The target is a bacterial MerR family transcriptional regulator, possibly a single domain of it.

Target sequence: MKKYFTIGETAALLGVSTQTLRFYDKKSILKPGYTDNENGYRYYTFEQFHYIDRIKYLQKMNMSLSDIKTIMESGDKIN

Starting nanobody, numbered sequentially along the chain rather than by an antibody scheme: QVQLQESGGGLVQPGGSLRLSCAASGSVSNIRLRGWYRQAPGKQREPVAISTSDGGAQYAEPVKGRFTISRDNAQNKVYLQMNSLKPEDTAVYYCWLLLSSSSKASWGQGTQVTVSS

Predicted starting complex, target first:
């Protein structure tokens, strides 16, 4: 049973670029659910799709990346 | 190009059931991923269910055990069986799919589901 989705599949579904997802990882806004130990490829979980949509929405509302990171780090109760 | 049309939404009482259907038309080829999203009034959209070409399925925690995604590859249809419906399931439900040949998912226009006594 597929538990993880490639960065390409995730980007294609959510309407973002793979560069955006790599950027979220680099800035510690959202880390991949799994990173392959051998080749460094990023994989995302089904549960993370909602968080990616939330980050997109907050950016669209002109929230700064530092504020977004703070909100994502404050925990799972963001509406 | 692929176009998606949802059907099967409506008004149902708590504890009831609905079966959503999604018909894919146009240049439908191998489907890599398919699924359902929903958006309740005043809320951000959220994933509901996903099915992969290998037959795996995953569900959002609030719907596990109550919803079942399935498909008919011959007719290019995706289904969502929704049982034991609750008022919090009230939302517009969107079908989506990702073809193996595409870099962007295709989305339907949505079908309304309302769970209310």
């Amino acid at each position: 049973m597929k538990k993880y989705f490639t960065i390409g599949e995730t980007a294609a579904l959510l309407g973002v670029s793979t560069q955006t997802l790599r950027f979220y990882d680099k800035k510690s806004i959202l880390k991949p659910g799994y990173t392959d130990n051998e080749n460094g490829y990023r994989y995302y979980t089904f549960e993370q799709f909602h968080y990616i949509d939330r980050i997109k929405y907050l950016q669209k509302m002109n929230m700064s990346l530092s504020d977004i990171k703070t909100i994502m780090e404050s925990g799972d109760k963001i509406n | 190009q692929v176009q998606l049309q949802e059907s099967g939404g409506g008004l149902v009482q708590p504890g009831g059931s609905l079966r959503l259907s999604c018909a894919a038309s146009g240049s439908v080829s191998n489907i890599r991923l398919r699924g359902w999203y929903r958006q309740a009034p005043g809320k951000q959209r959220e994933p509901v269910a996903i099915s992969t070409s290998d037959g795996g399925a995953q569900y959002a925690e609030p719907v596990k055990g109550r919803f079942t995604i399935s498909r008919d590859n011959a007719q290019n249809k995706v289904y969502l069986q929704m049982n034991s419906l609750k008022p919090e399931d009230t939302a517009v439900y969107y079908c989506w799919l990702l073809l193996s040949s595409s870099s962007k998912a295709s989305w339907g226009q949505g079908t309304q589901v309302t769970v209310s006594s």

All structures and outcomes described here come from computation, and none has been measured experimentally.

## Candidate 1: I50F/S103K

Predicted affinity falls sharply with the nanobody mutations I50F/S103K. In the starting design, I50 of CDR2 rests against the target's F5 and F46, while S103 of CDR3 only grazes the target's A12. The candidate cannot be placed on the target with confidence, so its contacts are unknown. A phenylalanine may crowd the aromatic patch, or a lysine may fit poorly beside A12, but the two effects cannot be separated. The starting design remains the current lead.

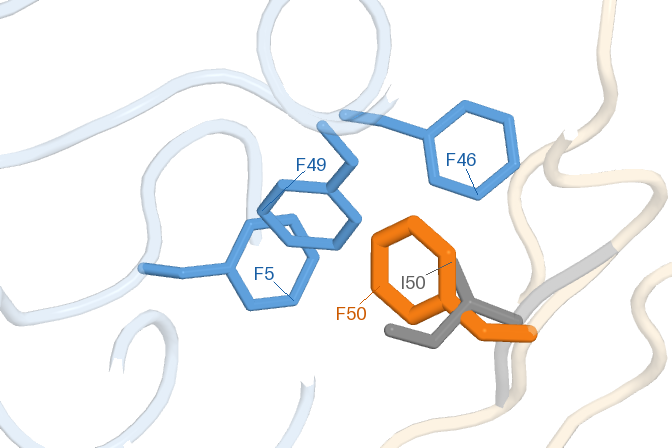
I50F overlaid on the earlier design's pose near target F5, F46 and F49, with the old side chain in gray, the new one in orange and target residues in blue. Only one of the repeated predictions is pictured each time, with dashes for its possible hydrogen bonds; some don't hold up in repeat predictions, and the text doesn't count them.

## Candidate 2: L33E/G56H

L33E/G56H leaves predicted binding essentially unchanged. L33 in CDR1 lies against target F5 and E9; the glutamate keeps the F5 contact but brings a negative charge close to E9. In CDR2, H56 settles against target M1, which the glycine scarcely reached. A small gain there may offset the repulsion, or both effects may be minor. Neither mutation is kept.

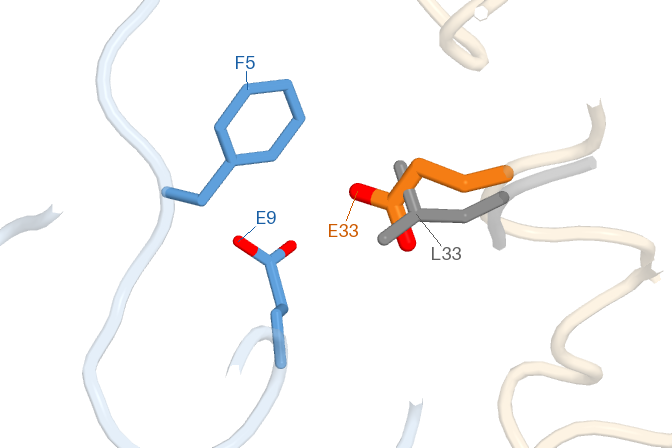
L33E beside target F5 and E9.

## Candidate 3: Y59F/S103L

With Y59F/S103L, predicted affinity is much lower. Both original residues are peripheral, with Y59 of CDR2 brushing target F46 and S103 brushing target A12, yet the candidate yields no reliable model of the complex. This is the second large loss involving a bigger side chain at binder position 103, which casts suspicion on that site without isolating it. The current lead stands.

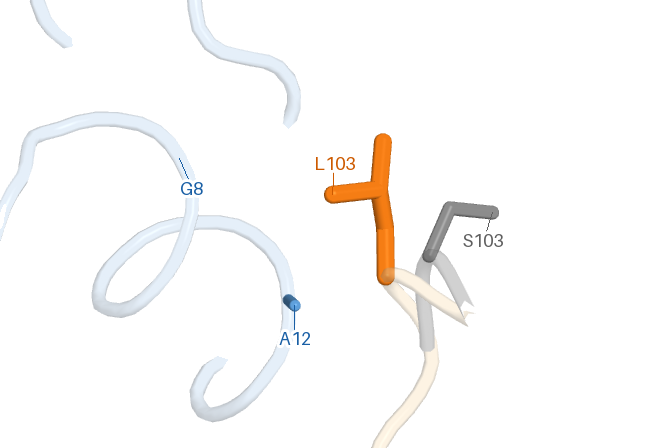
S103L superimposed on the earlier design's pose, near target G8 and A12.

## Candidate 4: R32K/T52R

Predicted affinity rises with R32K/T52R. In CDR1, K32 preserves the packing and salt bridge that arginine made with target E9. The larger change is in CDR2, where T52 simply lay against target K2. R52 instead hydrogen-bonds to the backbone of target Y4, packs against F5 and forms its own salt bridge with E9.

Arginine suits this site because its long side chain can lie along an aromatic ring while its charged tip reaches backbone and carboxylate oxygens. The new contacts suggest that T52R supplies the gain, although neither mutation is tested alone. Both are carried forward in the new lead.

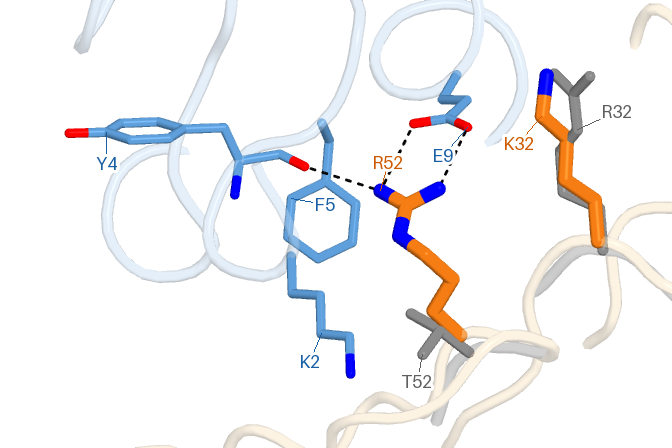
T52R and R32K with target K2, Y4, F5 and E9.

## Candidate 5: L33V/G55Y

Predicted binding holds roughly level after L33V/G55Y. V33 retains target F5 and exchanges the E9 contact for one with L13. In CDR2, Y55 reaches target K2 and K3, where glycine had no lasting contact.

The surrounding interface also shifts. Binder R45 and W96 gain hydrogen bonds to the backbone of target L14 and L13, respectively, and binder R52 moves its backbone hydrogen bond from target Y4 to K2. Binder Q58, however, loses its packing against target K3 and F5. The gains and losses appear to balance, and the mutations are not retained.

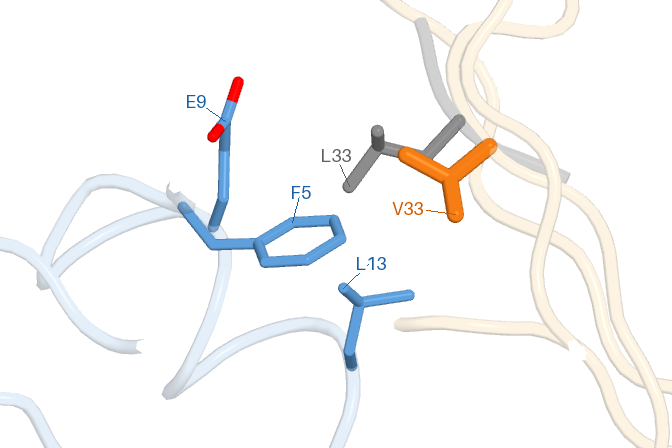
L33V among target F5, E9 and L13.

## Candidate 6: G55N/Y59F

G55N/Y59F makes no appreciable difference to predicted affinity. Like the glycine before it, N55 finds no stable partner, and F59 skims target F46 as the tyrosine did. Binder Q58 loses contact with target K3 at no evident cost. Because Y59F is tolerated here, S103L becomes the likelier cause of the loss in candidate 3, although the backgrounds differ. Candidate 4 remains the current lead.

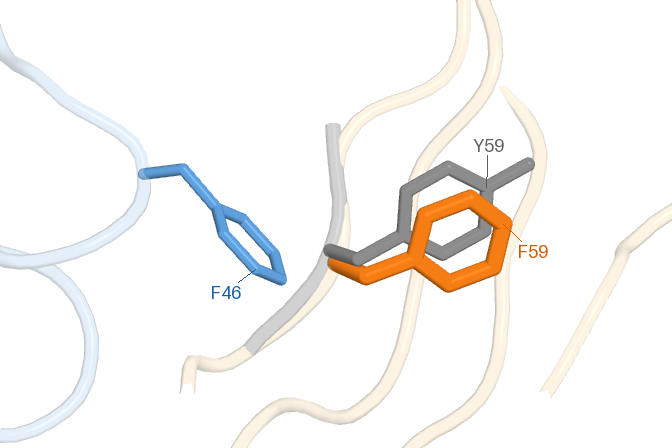
Y59F next to target F46.

## Candidate 7: Q58E

Predicted binding is reduced by the single mutation Q58E. In the current lead, this CDR2 glutamine packs against target K3, F5 and F46. Glutamate keeps K3 and F46 but loses F5, and forms no salt bridge with the lysine. The two side chains are similar in size, so the loss may reflect the cost of holding a charge against an aromatic surface. Glutamine is retained.

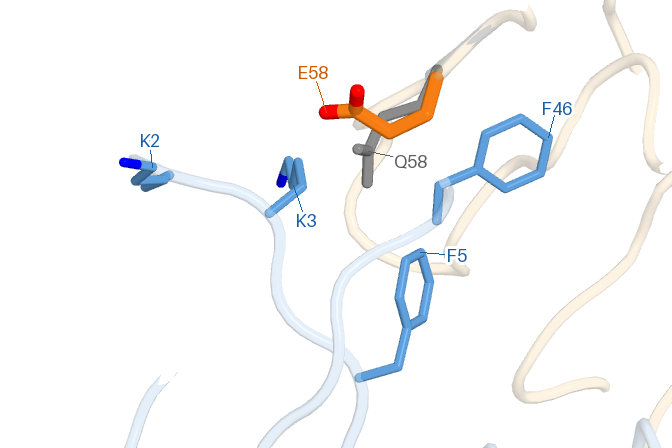
Q58E with target K2, K3, F5 and F46.

## Candidate 8: G55R/L98N

A steep fall in predicted affinity follows G55R/L98N. In the current lead, G55 makes no persistent contact and L98 of CDR3 covers target A12. The candidate has no dependable binding pose. Asparagine would be a poor partner for the alanine's methyl group, and arginine could be repelled by target K2 and K3, so either mutation might be responsible. Both are discarded.

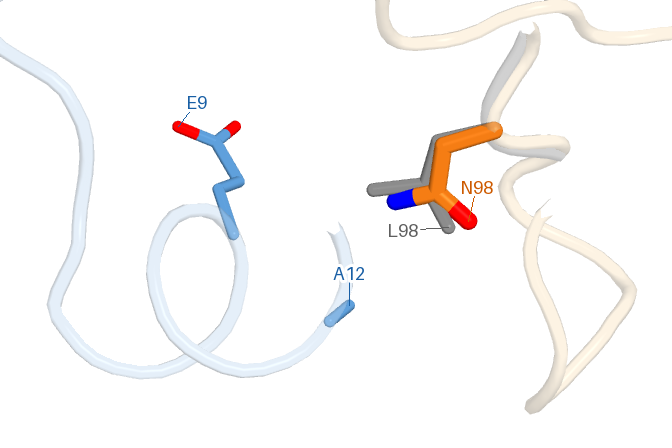
L98N placed on the earlier design's pose, near target E9 and A12.

## Candidate 9: G56W

G56W alone raises predicted affinity by a large margin. The CDR2 glycine has no steady contact in the current lead, whereas tryptophan packs against target K2, K3 and F5. Its broad indole ring is well suited to covering both the aliphatic stems of lysines and a phenylalanine ring.

Neighbouring residues adjust as well. Binder R52 now packs against target K2 and hydrogen-bonds to its backbone, while binder Q58 gives up target K3 and F5 and forms a hydrogen bond with E47. The tryptophan thus seems both to add buried surface and to help seat CDR2 on the target's N-terminal loop. It joins K32 and R52 in the new lead.

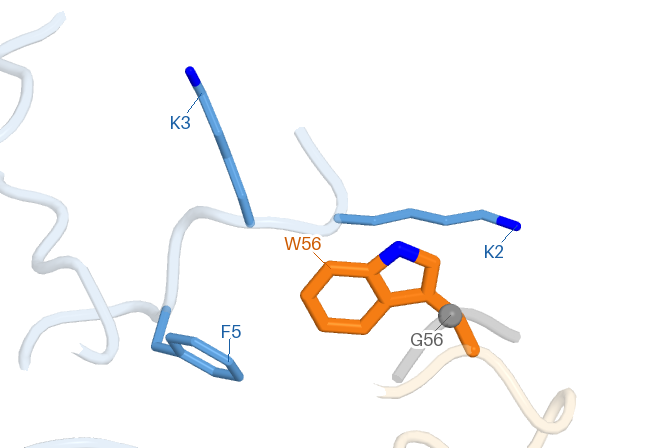
G56W with target K2, K3 and F5.

## Candidate 10: R52E/S103F

Predicted binding is greatly reduced for R52E/S103F. In the current lead, R52 hydrogen-bonds to the backbone of target K2 and Y4 and packs against K2 and F5, while S103 lies at the margin near target A12. No trustworthy pose emerges for the candidate. Glutamate cannot donate the arginine's hydrogen bonds and would place a negative charge near target E9. Position 103 again receives a bulky residue, however, so the cause is ambiguous. Neither mutation is adopted.

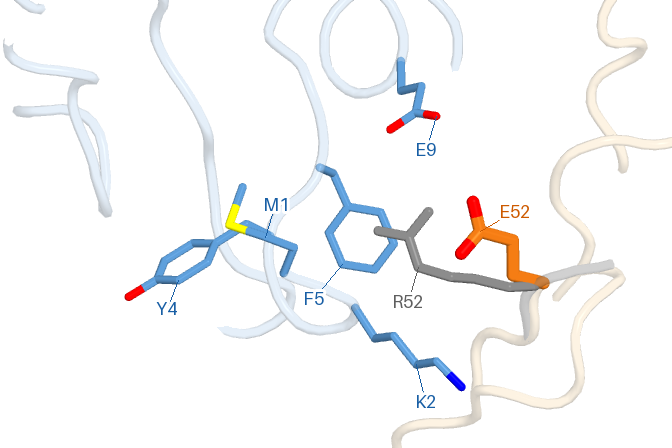
R52E overlaid on the earlier design's pose, with target M1, K2, Y4, F5 and E9.

## Candidate 11: A57T/S101G

For A57T/S101G, predicted affinity is far lower. Neither position 57 in CDR2 nor position 101 in CDR3 touches the target consistently, before or after mutation. The losses appear elsewhere: binder R52 and W56 stop packing against target K2, and binder D54 loses its salt bridge to the same lysine. A β-branched threonine next to W56 may reshape CDR2, though added flexibility in CDR3 cannot be excluded. The current lead is kept.

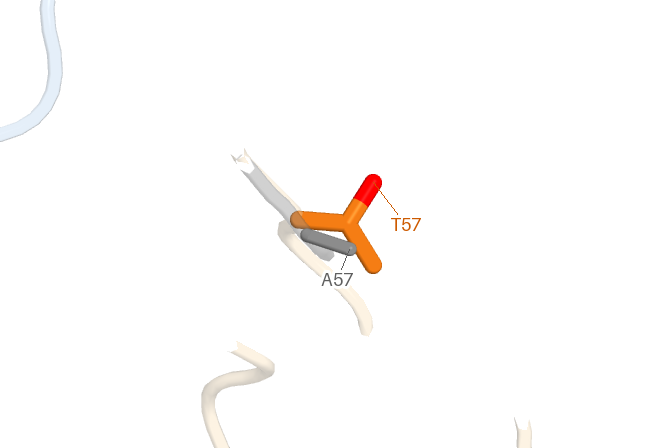
A57T, with no target residue close enough to be drawn.

## Candidate 12: R34T

Predicted affinity drops substantially with R34T. This CDR1 position has no steady target contact as either arginine or threonine. Even so, binder R52 loses its packing against target K2, binder D54 loses its salt bridge to K2, and binder L98 loses contact with target E9. Since one mutation disturbs both CDR2 and CDR3, R34 probably supports the binding loops from within the nanobody. The arginine stays.

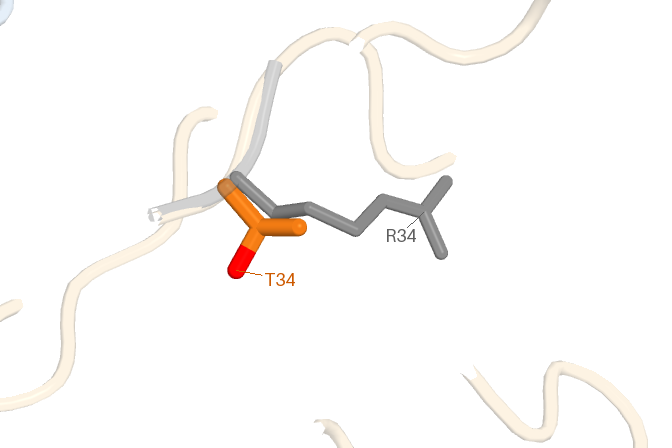
R34T, with no target residue near enough to be shown.

## Candidate 13: Q58E

Applied to the lead that now carries W56, Q58E leaves predicted binding about the same. The glutamate keeps the packing against target F46 but loses the hydrogen bond to target E47, which therefore seems to contribute little. The contrast with candidate 7 may arise because W56 now covers target F5, so binder position 58 no longer has that contact to lose. The mutation is not carried forward.

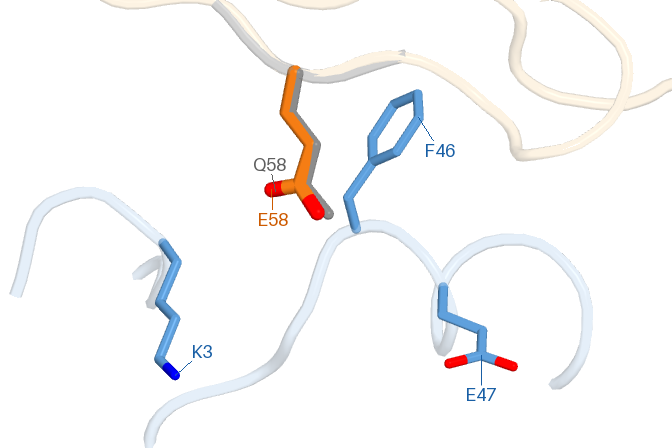
Q58E near target K3, F46 and E47.

## Candidate 14: R52K/W56D

R52K/W56D lowers predicted affinity markedly. K52 preserves the hydrogen bonds to the backbone of target K2 and Y4 and the packing against F5, but no longer packs against K2. D56 makes no sustained contact, forfeiting the tryptophan's coverage of target K2, K3 and F5. The salt bridge from binder D54 to target K2 and the hydrogen bond from binder Q58 to target E47 also disappear.

Given candidate 9, removal of the tryptophan probably accounts for much of the loss, and an acid near the target's lysines does not appear to substitute for a large ring. Both mutations are dropped.

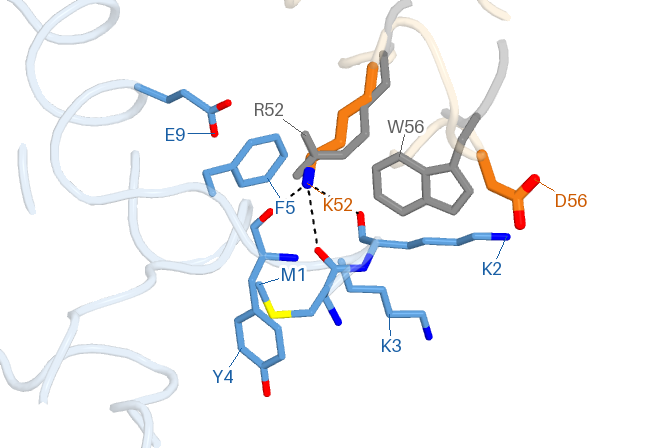
R52K and W56D with target M1, K2, K3, Y4, F5 and E9.

## Candidate 15: S103T

Predicted binding is effectively unchanged by S103T. Threonine, like serine, makes only glancing contact with target A12. This CDR3 position therefore accepts a small polar replacement, whereas lysine, leucine and phenylalanine each appear in candidates with large losses. A size limit would fit all four results, but each larger residue comes with a second mutation. Serine is retained.

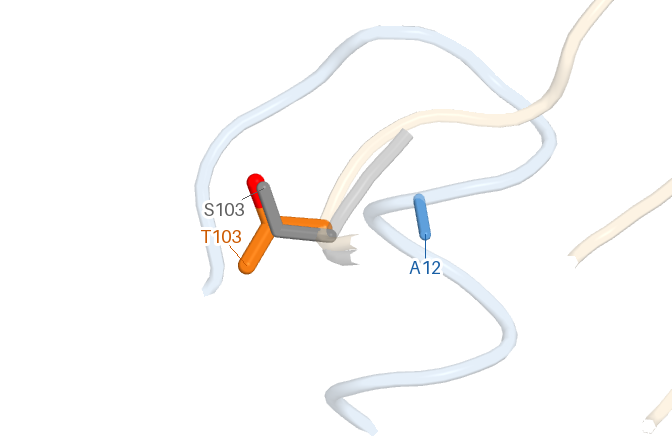
S103T beside target A12.

## Candidate 16: S53A

Predicted affinity stays close to that of the current lead with S53A. Neither serine nor alanine at this CDR2 position engages the target steadily, and the hydroxyl seems dispensable. Binder W56 loses its contact with target F5 without a clear penalty, which suggests that its packing against target K2 and K3 may matter more. The mutation is not adopted.

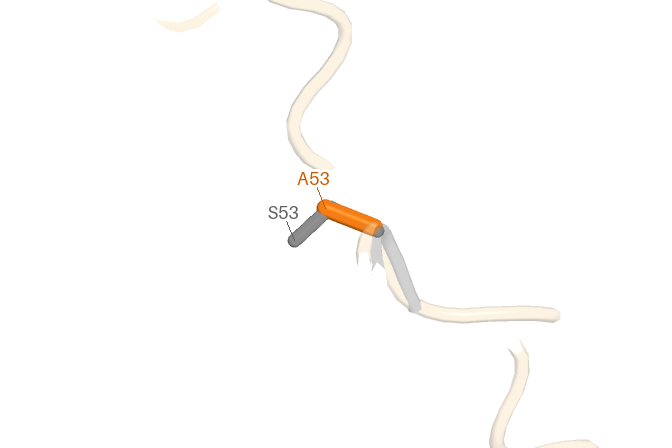
S53A, with no target residue within drawing range.

## What the target favors

The best design is candidate 9, which carries R32K/T52R/G56W. Its predicted affinity is much higher than that of the starting nanobody, and its interface is modelled with confidence.

Final sequence: QVQLQESGGGLVQPGGSLRLSCAASGSVSNIKLRGWYRQAPGKQREPVAISRSDGWAQYAEPVKGRFTISRDNAQNKVYLQMNSLKPEDTAVYYCWLLLSSSSKASWGQGTQVTVSS

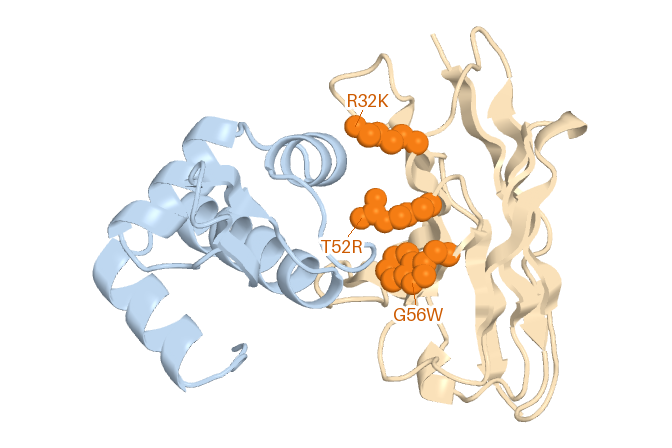
The final complex, with the target in pale blue, the binder in pale orange and the side chains that differ from the start as orange spheres.

The predictions favor a binder that grips the target's N-terminal loop, from K2 to F5, through CDR2. The clearest preference is for a large aromatic residue at binder position 56, lying across the lysine stems. A long, basic hydrogen-bond donor at position 52 engages the loop's backbone, and binder D54 pairs with target K2. The salt bridge from R52 to target E9 seen in candidate 4 is not among the final contacts, where binder K32 supplies the positive charge for E9.

The rest of the modelled interface is largely inherited, and its requirements are less well tested. Hydrophobic binder residues L33, P47 and I50 cover the patch formed by target F5, F46, F49 and H50, while W96, L98, A105 and W107 cover target A12 and L13. Framework residues Y37 and R45 offer a hydrogen bond and a salt bridge to target D53, and Q44 bonds to the backbone of target H50.

The predictions argue against replacing R34 with threonine despite its lack of direct contact, and against an acid at binder position 58 when W56 is absent. Evidence from paired mutations also advises caution with acids at positions 52 and 56, bulk at 50 and 103, a polar residue at 98, arginine at 55, and changes at 57 or 101. Overall, they favor adding packing against the target's N-terminal loop while preserving the residues that appear to hold the binding loops in place.